Mutational analysis of a minibinder against a Streptomyces HNH motif protein

A tryptophan on a helix near the N-terminal end is the most distinctive residue of the site examined here, where it lies among aliphatic side chains, serines and glutamates. The target is an HNH endonuclease signature motif containing protein from Streptomyces, possibly a single domain of it, and the binder is a 74-residue minibinder. All structures and effects on binding described below are computed, and none is measured.

Target sequence: MPAPSVTLYDYWQASEVPAPVLERFWSKVAEQENGCLTWQAQLSVGGYGVFCVRKPKKMYAHRFAYELLVGPIPDGLELDHLCRNRSCLNVCHLEPVTHAENRGRTPPKRHCPNGHEYTQENIRTWVKRDGVVSRACRECQHQRARAWRQRKRAVG

Starting binder sequence: MEELIKKLLKKAKEEGFDLKKLAKSDNDVYFKQIMILLSRKKDFSEEEKELFDKNIEEFEEKFKKLIKEFVKKQ

Structure prediction before any mutation:
């Protein structure tokens, strides 16, 4: 948690959340074709939606949605995104898990930072001297090479 | 079903939701989630909640229409 830990229950019971707060929260959510409910405002560095519950206090949007619609998140548990979309706050796509379970269930990233899927054809993997597995996206490499050649032609 | 939709409108007014904002909303997620939260208030019986859950899309359509009509009369 990057700031002081804030929960919905610091301010209200779920049934007591004021209408203006609910209106502000849900106005920033959009539905995707796959059923994900994605946060349309500020994201954390890790890609999680960030909701300002009461300025300047913030909490993750998916935790706010879960506490609002489902209930308290048991102490020591985190919410795992079953859809693998970190900005999703659809409570049907969230599962409370231990920190150890969450780490053990974190698969290799399915997409590179630029959105390319890591298929067998698109992923390079190798093991460094220290035993750490590293990955690279072949499509990103191809796109960078293409862009460099295009800039070189345009200058000429 | 119509009686329950009117009960939802009454509850929305009691809870202080901005009915003009709800009526004008292009964000279907926003509207639907507000309706669901209203239907889960203690004012509704378990039978009413079950009826709502089984027919949520029909309730959404009719509730939006009712809110727009109510706001138009204001």
């Amino acid at each position: 948690m990057p700031a002081p830990s804030v929960t919905l229950y610091d301010y209200w019971q779920a049934s007591e959340v004021p209408a203006p707060v609910l209106e502000r929260f849900w106005s920033k959510v959009a539905e995707q074709e796959n059923g994900c409910l994605t946060w349309q405002a500020q994201l954390s560095v890790g890609g999680y939606g960030v909701f300002c519950v009461r300025k300047p206090k913030k909490m993750y949007a998916h935790r706010f949605a879960y506490e609002l619609l489902v209930g308290p998140i048991p102490d020591g548990l985190e919410l795992d995104h079953l859809c693998r979309n970190r900005s999703c706050l659809n409570v049907c796509h969230l599962e409370p898990v231990t920190h150890a379970e969450n780490r053990g269930r974190t698969p290799p990233k399915r997409h590179c930072p630029n959105g390319h899927e890591y298929t067998q054809e698109n992923i390079r993997t190798w093991v460094k001297r220290d035993g750490v597995v590293s990955r690279a996206c072949r499509e990103c490499q191809h796109q960078r090479a293409r862009a460099w050649r295009q800039r070189k032609r345009a200058v000429g | 079903m119509e009686e329950l939709i009117k009960k939802l409108l009454k509850k929305a007014k009691e809870e202080g939701f901005d009915l003009k904002k709800l009526a004008k909303s292009d964000n279907d997620v926003y509207f639907k989630q507000i309706m669901i939260l209203l239907s889960r208030k203690k004012d509704f019986s378990e039978e009413e909640k079950e009826l709502f859950d089984k027919n949520i899309e029909e309730f959404e359509e009719k509730f939006k229409k009712l809110i727009k009509e109510f706001v138009k009369k204001q």

In the starting model, helix 3 of the binder presents V29, Y30 and Q33 to that tryptophan, target W26, while binder I34 and L37 rest against target L22. Binder loops add contacts through F17, D18, N27 and K41. Each step mutates the incumbent, meaning the best design so far, and is compared with it. Mutations always refer to the binder.

1. V29F enlarges a helix 3 valine that sits against target W26, V29, A30, E31 and L37. The variant is inferior by the score, and the starting design remains the incumbent. No reliable pose is obtained, so the contacts of the phenylalanine are unknown. A plausible inference is that a space suited to a compact, branched side chain does not readily admit an aromatic ring.

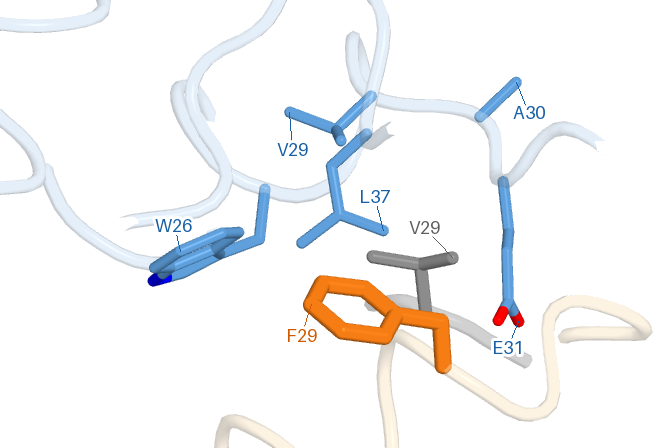
Binder mutation V29F, with the old side chain in gray, the new one in orange and target W26, V29, A30, E31 and L37 in blue. Only one of the repeated predictions is pictured each time, with dashes for its possible hydrogen bonds; a bond that most other predictions lack is treated as absent in the text.

2. I34G removes a helix 3 side chain that touches target L22, and K41Q replaces a loop lysine that hydrogen-bonds to the backbone of target S15. The modelled interface deteriorates sharply, and neither mutation is kept. The binder can no longer be placed with confidence. Glycine gives up nonpolar surface and tends to destabilize helices, which could account for the loss, although this step does not separate the two mutations.

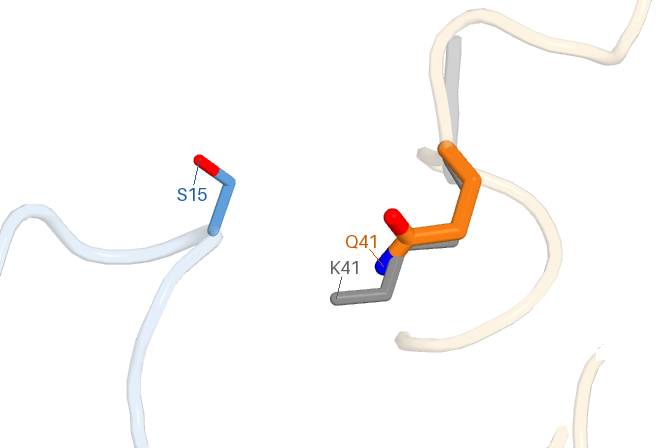
Binder mutation K41Q beside target S15.

3. Q33G strips the side chain from a helix 3 glutamine that lies against target W26. By the score, this design is inferior to the incumbent and is set aside. Its pose is uncertain. The cost may come from uncovering the target's indole ring, from making the contact helix more flexible, or from both.

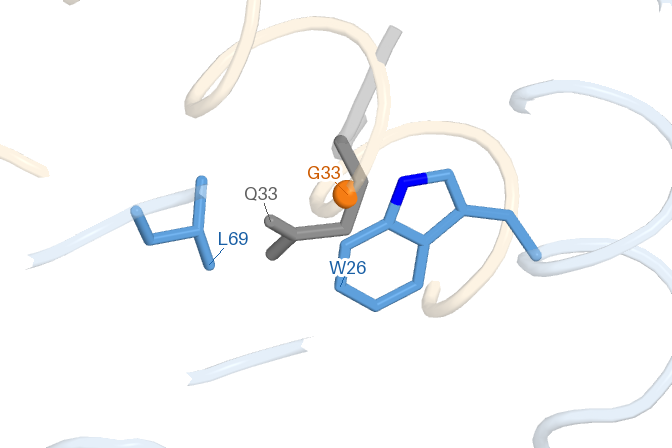
Binder mutation Q33G with target W26 and L69.

4. D18Q neutralizes a loop aspartate whose backbone hydrogen-bonds to target E23, while I34L changes the branching of the helix 3 residue next to target L22. The modelled interface deteriorates, and the incumbent stands. There is no dependable pose from which to read a cause. Glutamine could in principle make the same backbone bond, so an altered loop conformation or a poorer fit of leucine are possibilities only.

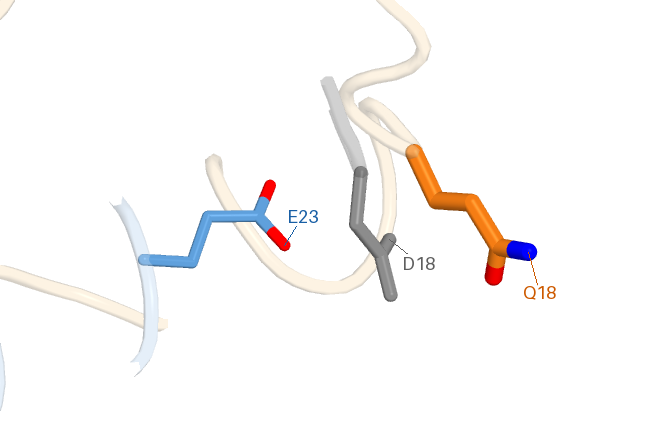
Binder mutation D18Q near target E23.

5. L37W places a large aromatic residue on helix 3, where the leucine contacts target L22. The variant is far superior by the score and becomes the incumbent. Binder W37 retains the contact with target L22, extends to target S15 and donates a hydrogen bond to the backbone of target A14. The pose shifts, so that binder N27 loses its bond to the backbone of target S27 and binder I34 leaves target L22. The indole probably outweighs these losses by offering both a broad nonpolar face and an NH group, which suits a patch where a leucine adjoins accessible loop backbone.

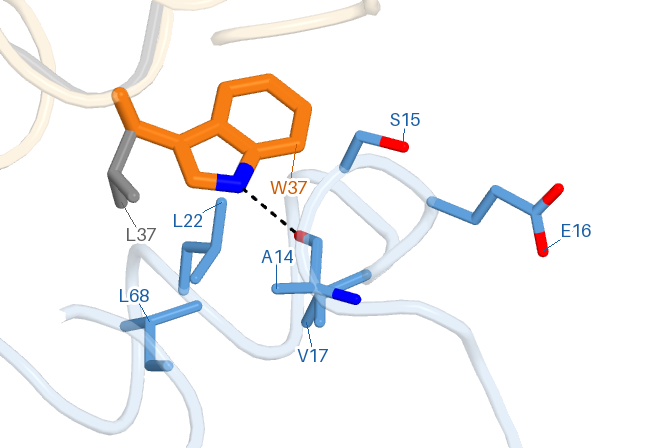
Binder mutation L37W among target A14, S15, E16, V17, L22 and L68.

6. Q33Y puts an aromatic ring in place of the glutamine on target W26, and E61K reverses a charge on helix 4, at a position with no persistent target contact. The pair proves inferior by the score and is dropped. Binder Y33 touches target W26, L37 and L69, binder K61 makes no lasting contact, and binder Y30 loses target S27. Reaching more of the target is evidently not sufficient. The bulky ring may disturb the neighbouring tyrosine, though the charge reversal could also contribute.

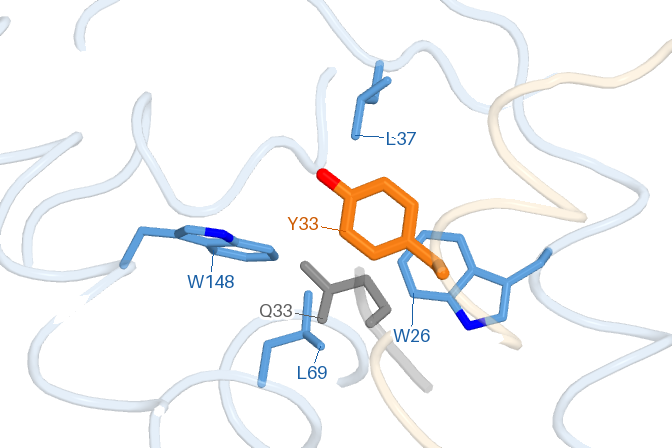
Binder mutation Q33Y with target W26, L37, L69 and W148.

7. Q33S shortens the residue against target W26, and W37V replaces the tryptophan that engages target A14, S15 and L22. The modelled interface deteriorates markedly, leaving the L37W design as the incumbent. Binder S33 touches and hydrogen-bonds to target W26, while binder V37 contacts target S15, L22 and L68 but makes no bond to target A14. Binder I34 regains target L22, yet binder F17, V29 and Y30 lose target E23, V29 and S27, respectively. Removal of the indole is a likely contributor in view of step 5, but its share cannot be separated from that of the serine.

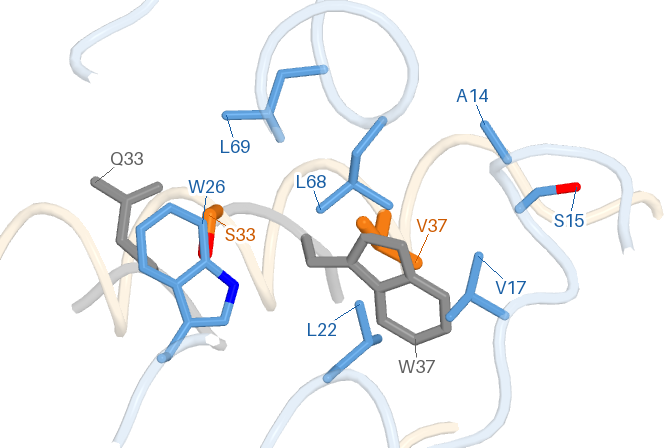
Binder mutations W37V and Q33S with target A14, S15, V17, L22, W26, L68 and L69.

8. K13I alters a helix 1 lysine that has no stable contact with the target, and Q33N trims one methylene from the glutamine beside target W26. The result is about level by the score, so the incumbent is retained. Binder I13 stays out of the interface, and binder N33 still lies against target W26. This suggests that position 33 accepts an amide of either length.

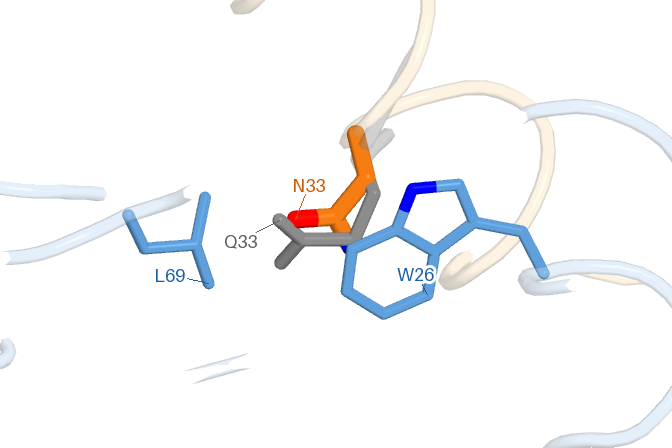
Binder mutation Q33N with target W26 and L69.

9. F17L reduces a loop residue that spans target A19, L22 and E23, and K41Y replaces the lysine bonded to the backbone of target S15. This design is far inferior by the score and is discarded. In a shifted pose, binder L17 reaches only target A19, while binder Y41 lies against target A14 and S15 and hydrogen-bonds to the backbone of target L68. Binder K21 gains packing and a salt bridge with target E23, and binder V29 picks up target A30, but binder D18 loses its bond to target E23 and binder Y30 leaves target S27. The new interactions apparently fail to replace the coverage given by the phenyl ring, although either mutation could drive the shift.

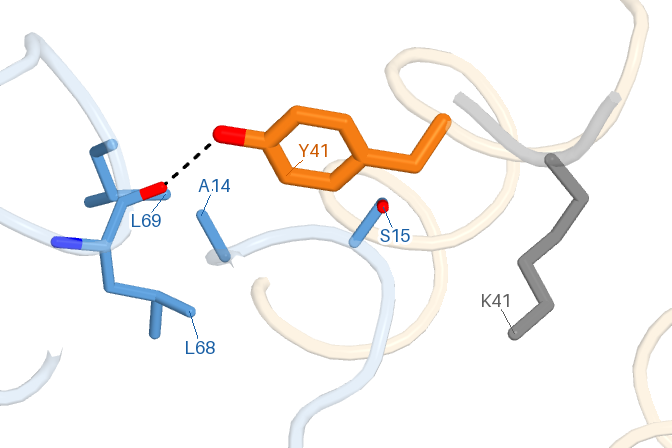
Binder mutation K41Y with target A14, S15, L68 and L69.

10. Y30R exchanges the helix 3 tyrosine that covers target E23, W26 and S27, and E46S changes a helix 4 glutamate with no regular target contact. The modelled interface deteriorates, and the incumbent is unchanged. Binder R30 keeps target W26 and S27 but does not engage target E23, despite the complementary charge, and binder S46 makes no steady contact. A flat, rigid ring probably covers this face of the target helix better than a flexible cation, with the caveat that Y30R is not tested alone.

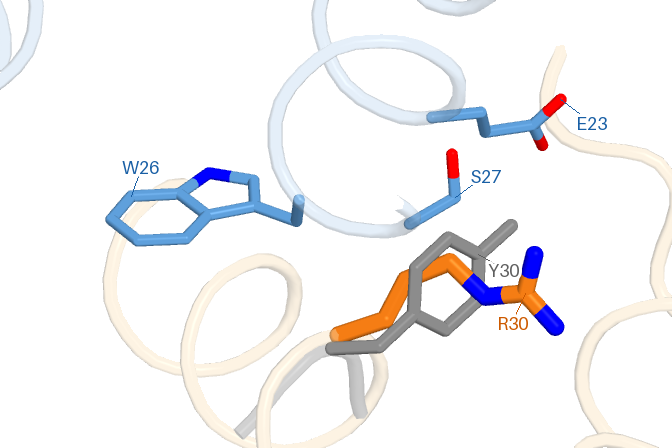
Binder mutation Y30R facing target E23, W26 and S27.

11. D28K on helix 3 and E61S on helix 4 replace acidic residues, neither of which contacts the target consistently. The modelled interface improves, and both mutations join L37W in the new incumbent. Neither binder K28 nor binder S61 forms a lasting contact, so the contacts do not explain the gain. A change in overall charge or in the binder's own conformation is conceivable, and neither mutation can be credited individually.

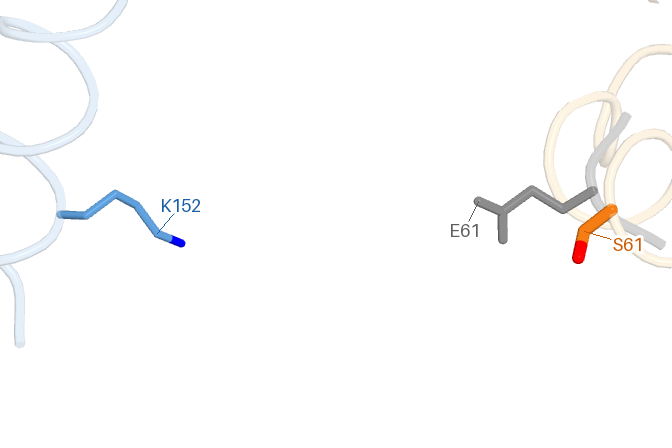
Binder mutation E61S with target K152.

12. V29A shrinks the helix 3 valine nestled among target W26, V29, E31 and L37. By the score the variant is far inferior, and valine is kept. Binder A29 only grazes target V29, E31 and L37 and no longer reaches target W26; an added contact between binder W37 and target L68 does not compensate. Together with step 1, this points to a narrow size preference, with alanine too small to fill the space and phenylalanine probably too large.

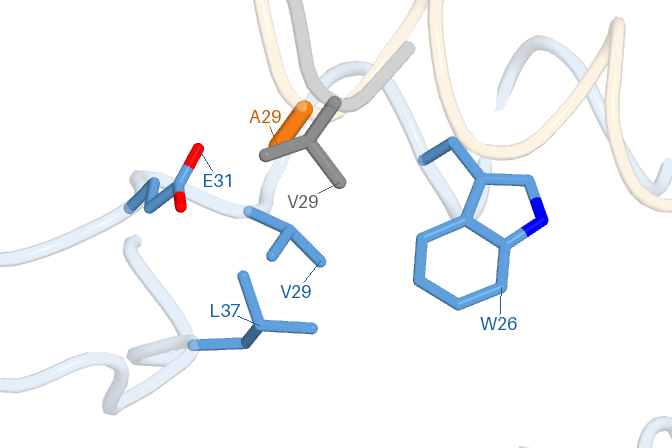
Binder mutation V29A among target W26, V29, E31 and L37.

13. E15L changes a helix 1 glutamate that brushes target A19, and K41Q replaces the lysine that hydrogen-bonds to the backbone of target S15. The score is essentially unchanged, and the pair is not adopted. Binder L15 remains marginal at target A19, while binder Q41 loses the hydrogen bond and only skims target S15. Unless the mutations offset each other, that bond contributes little, which makes I34G the likelier source of the loss in step 2.

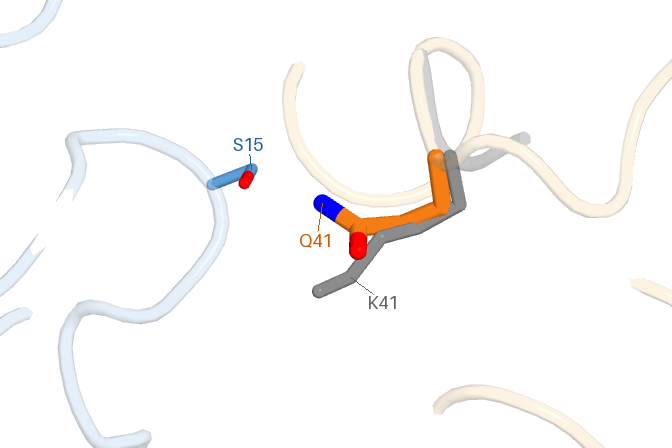
Binder mutation K41Q shown with target S15.

14. Q33I substitutes a beta-branched, nonpolar side chain for the glutamine resting on target W26. The modelled interface deteriorates severely, and the incumbent holds. No trustworthy pose emerges. Because the glutamine lies against an aromatic ring, greater hydrophobicity might seem suitable, but the result suggests that branching close to the backbone fits poorly or that the polar amide matters.

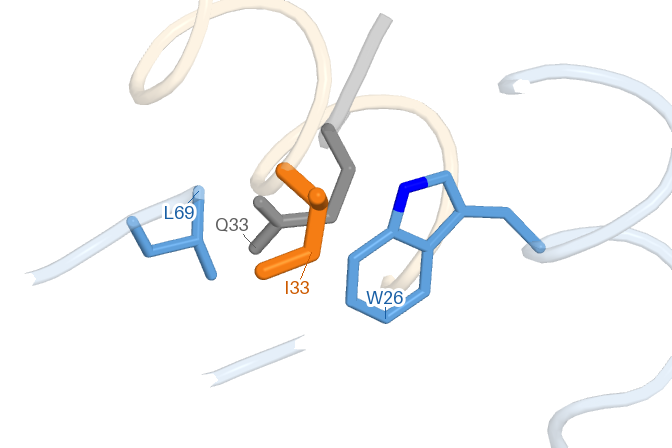
Binder mutation Q33I with target W26 and L69.

15. Q33G removes the side chain against target W26, and W37L restores the original leucine in place of the tryptophan contacting target A14, S15 and L22. The combination is far inferior by the score and is rejected. Its placement on the target is unresolved. The result agrees with steps 3 and 5, which separately favor glutamine over glycine and tryptophan over leucine at these positions.

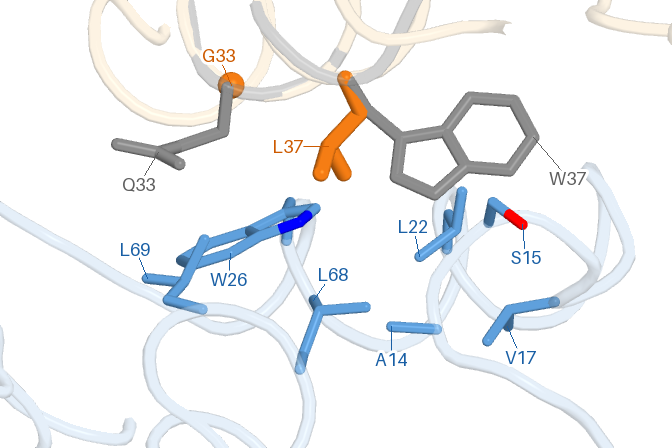
Binder mutations W37L and Q33G with target A14, S15, V17, L22, W26, L68 and L69.

16. K65E reverses the charge of a helix 4 lysine that has no sustained target contact. The variant is roughly equivalent by the score, and the lysine stays. Binder E65 likewise lies outside the interface, which probably explains the tolerance. The result also cautions against reading step 11 as a general preference for positive charge.

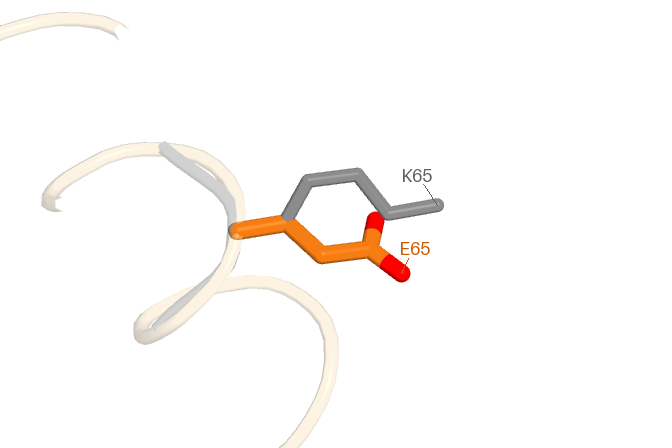
Binder mutation K65E, with no target residue near enough to be drawn.

The best design overall is the incumbent from step 11, carrying D28K, L37W and E61S. It is far superior to the starting design by the score, and its interface is predicted with confidence.

Final binder sequence: MEELIKKLLKKAKEEGFDLKKLAKSDNKVYFKQIMIWLSRKKDFSEEEKELFDKNIEEFESKFKKLIKEFVKKQ

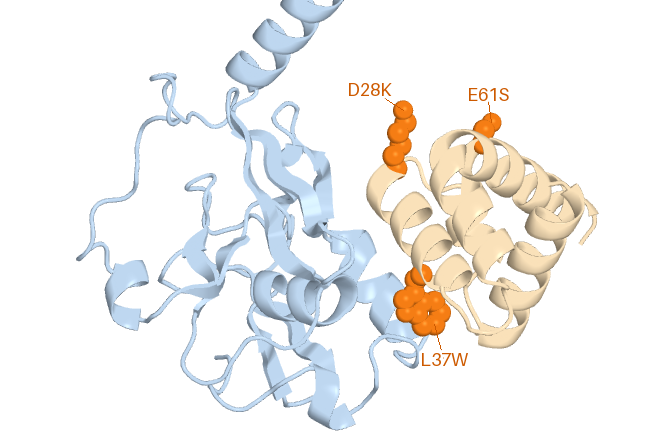
The whole final complex, with the target in pale blue, the binder in pale orange and the side chains that differ from the start as orange spheres.

For this target, the predictions favor a binder helix that surrounds target W26 and extends past target L22 to the loop at target A14 and S15. The clearest preference is for tryptophan at binder position 37, where it combines nonpolar packing with a hydrogen bond to the target backbone. Around target W26, the models favor a compact valine at binder position 29, an amide such as glutamine or asparagine at 33 and, on the evidence of a paired mutation, tyrosine at 30. In the binder loops, F17 covers target A19, L22 and E23, while D18 and N27 hydrogen-bond to target E23 and V29, respectively; the bond from binder K41 appears dispensable. Binder K28 and S61 are favored as a pair, for reasons the contacts do not reveal. The predictions disfavor a much smaller or larger residue at binder position 29, glycine or isoleucine at 33, and smaller aliphatic residues at 37. Less certainly, because other mutations accompany them, they also argue against leucine at 17, arginine at 30, tyrosine or serine at 33 and glycine at 34.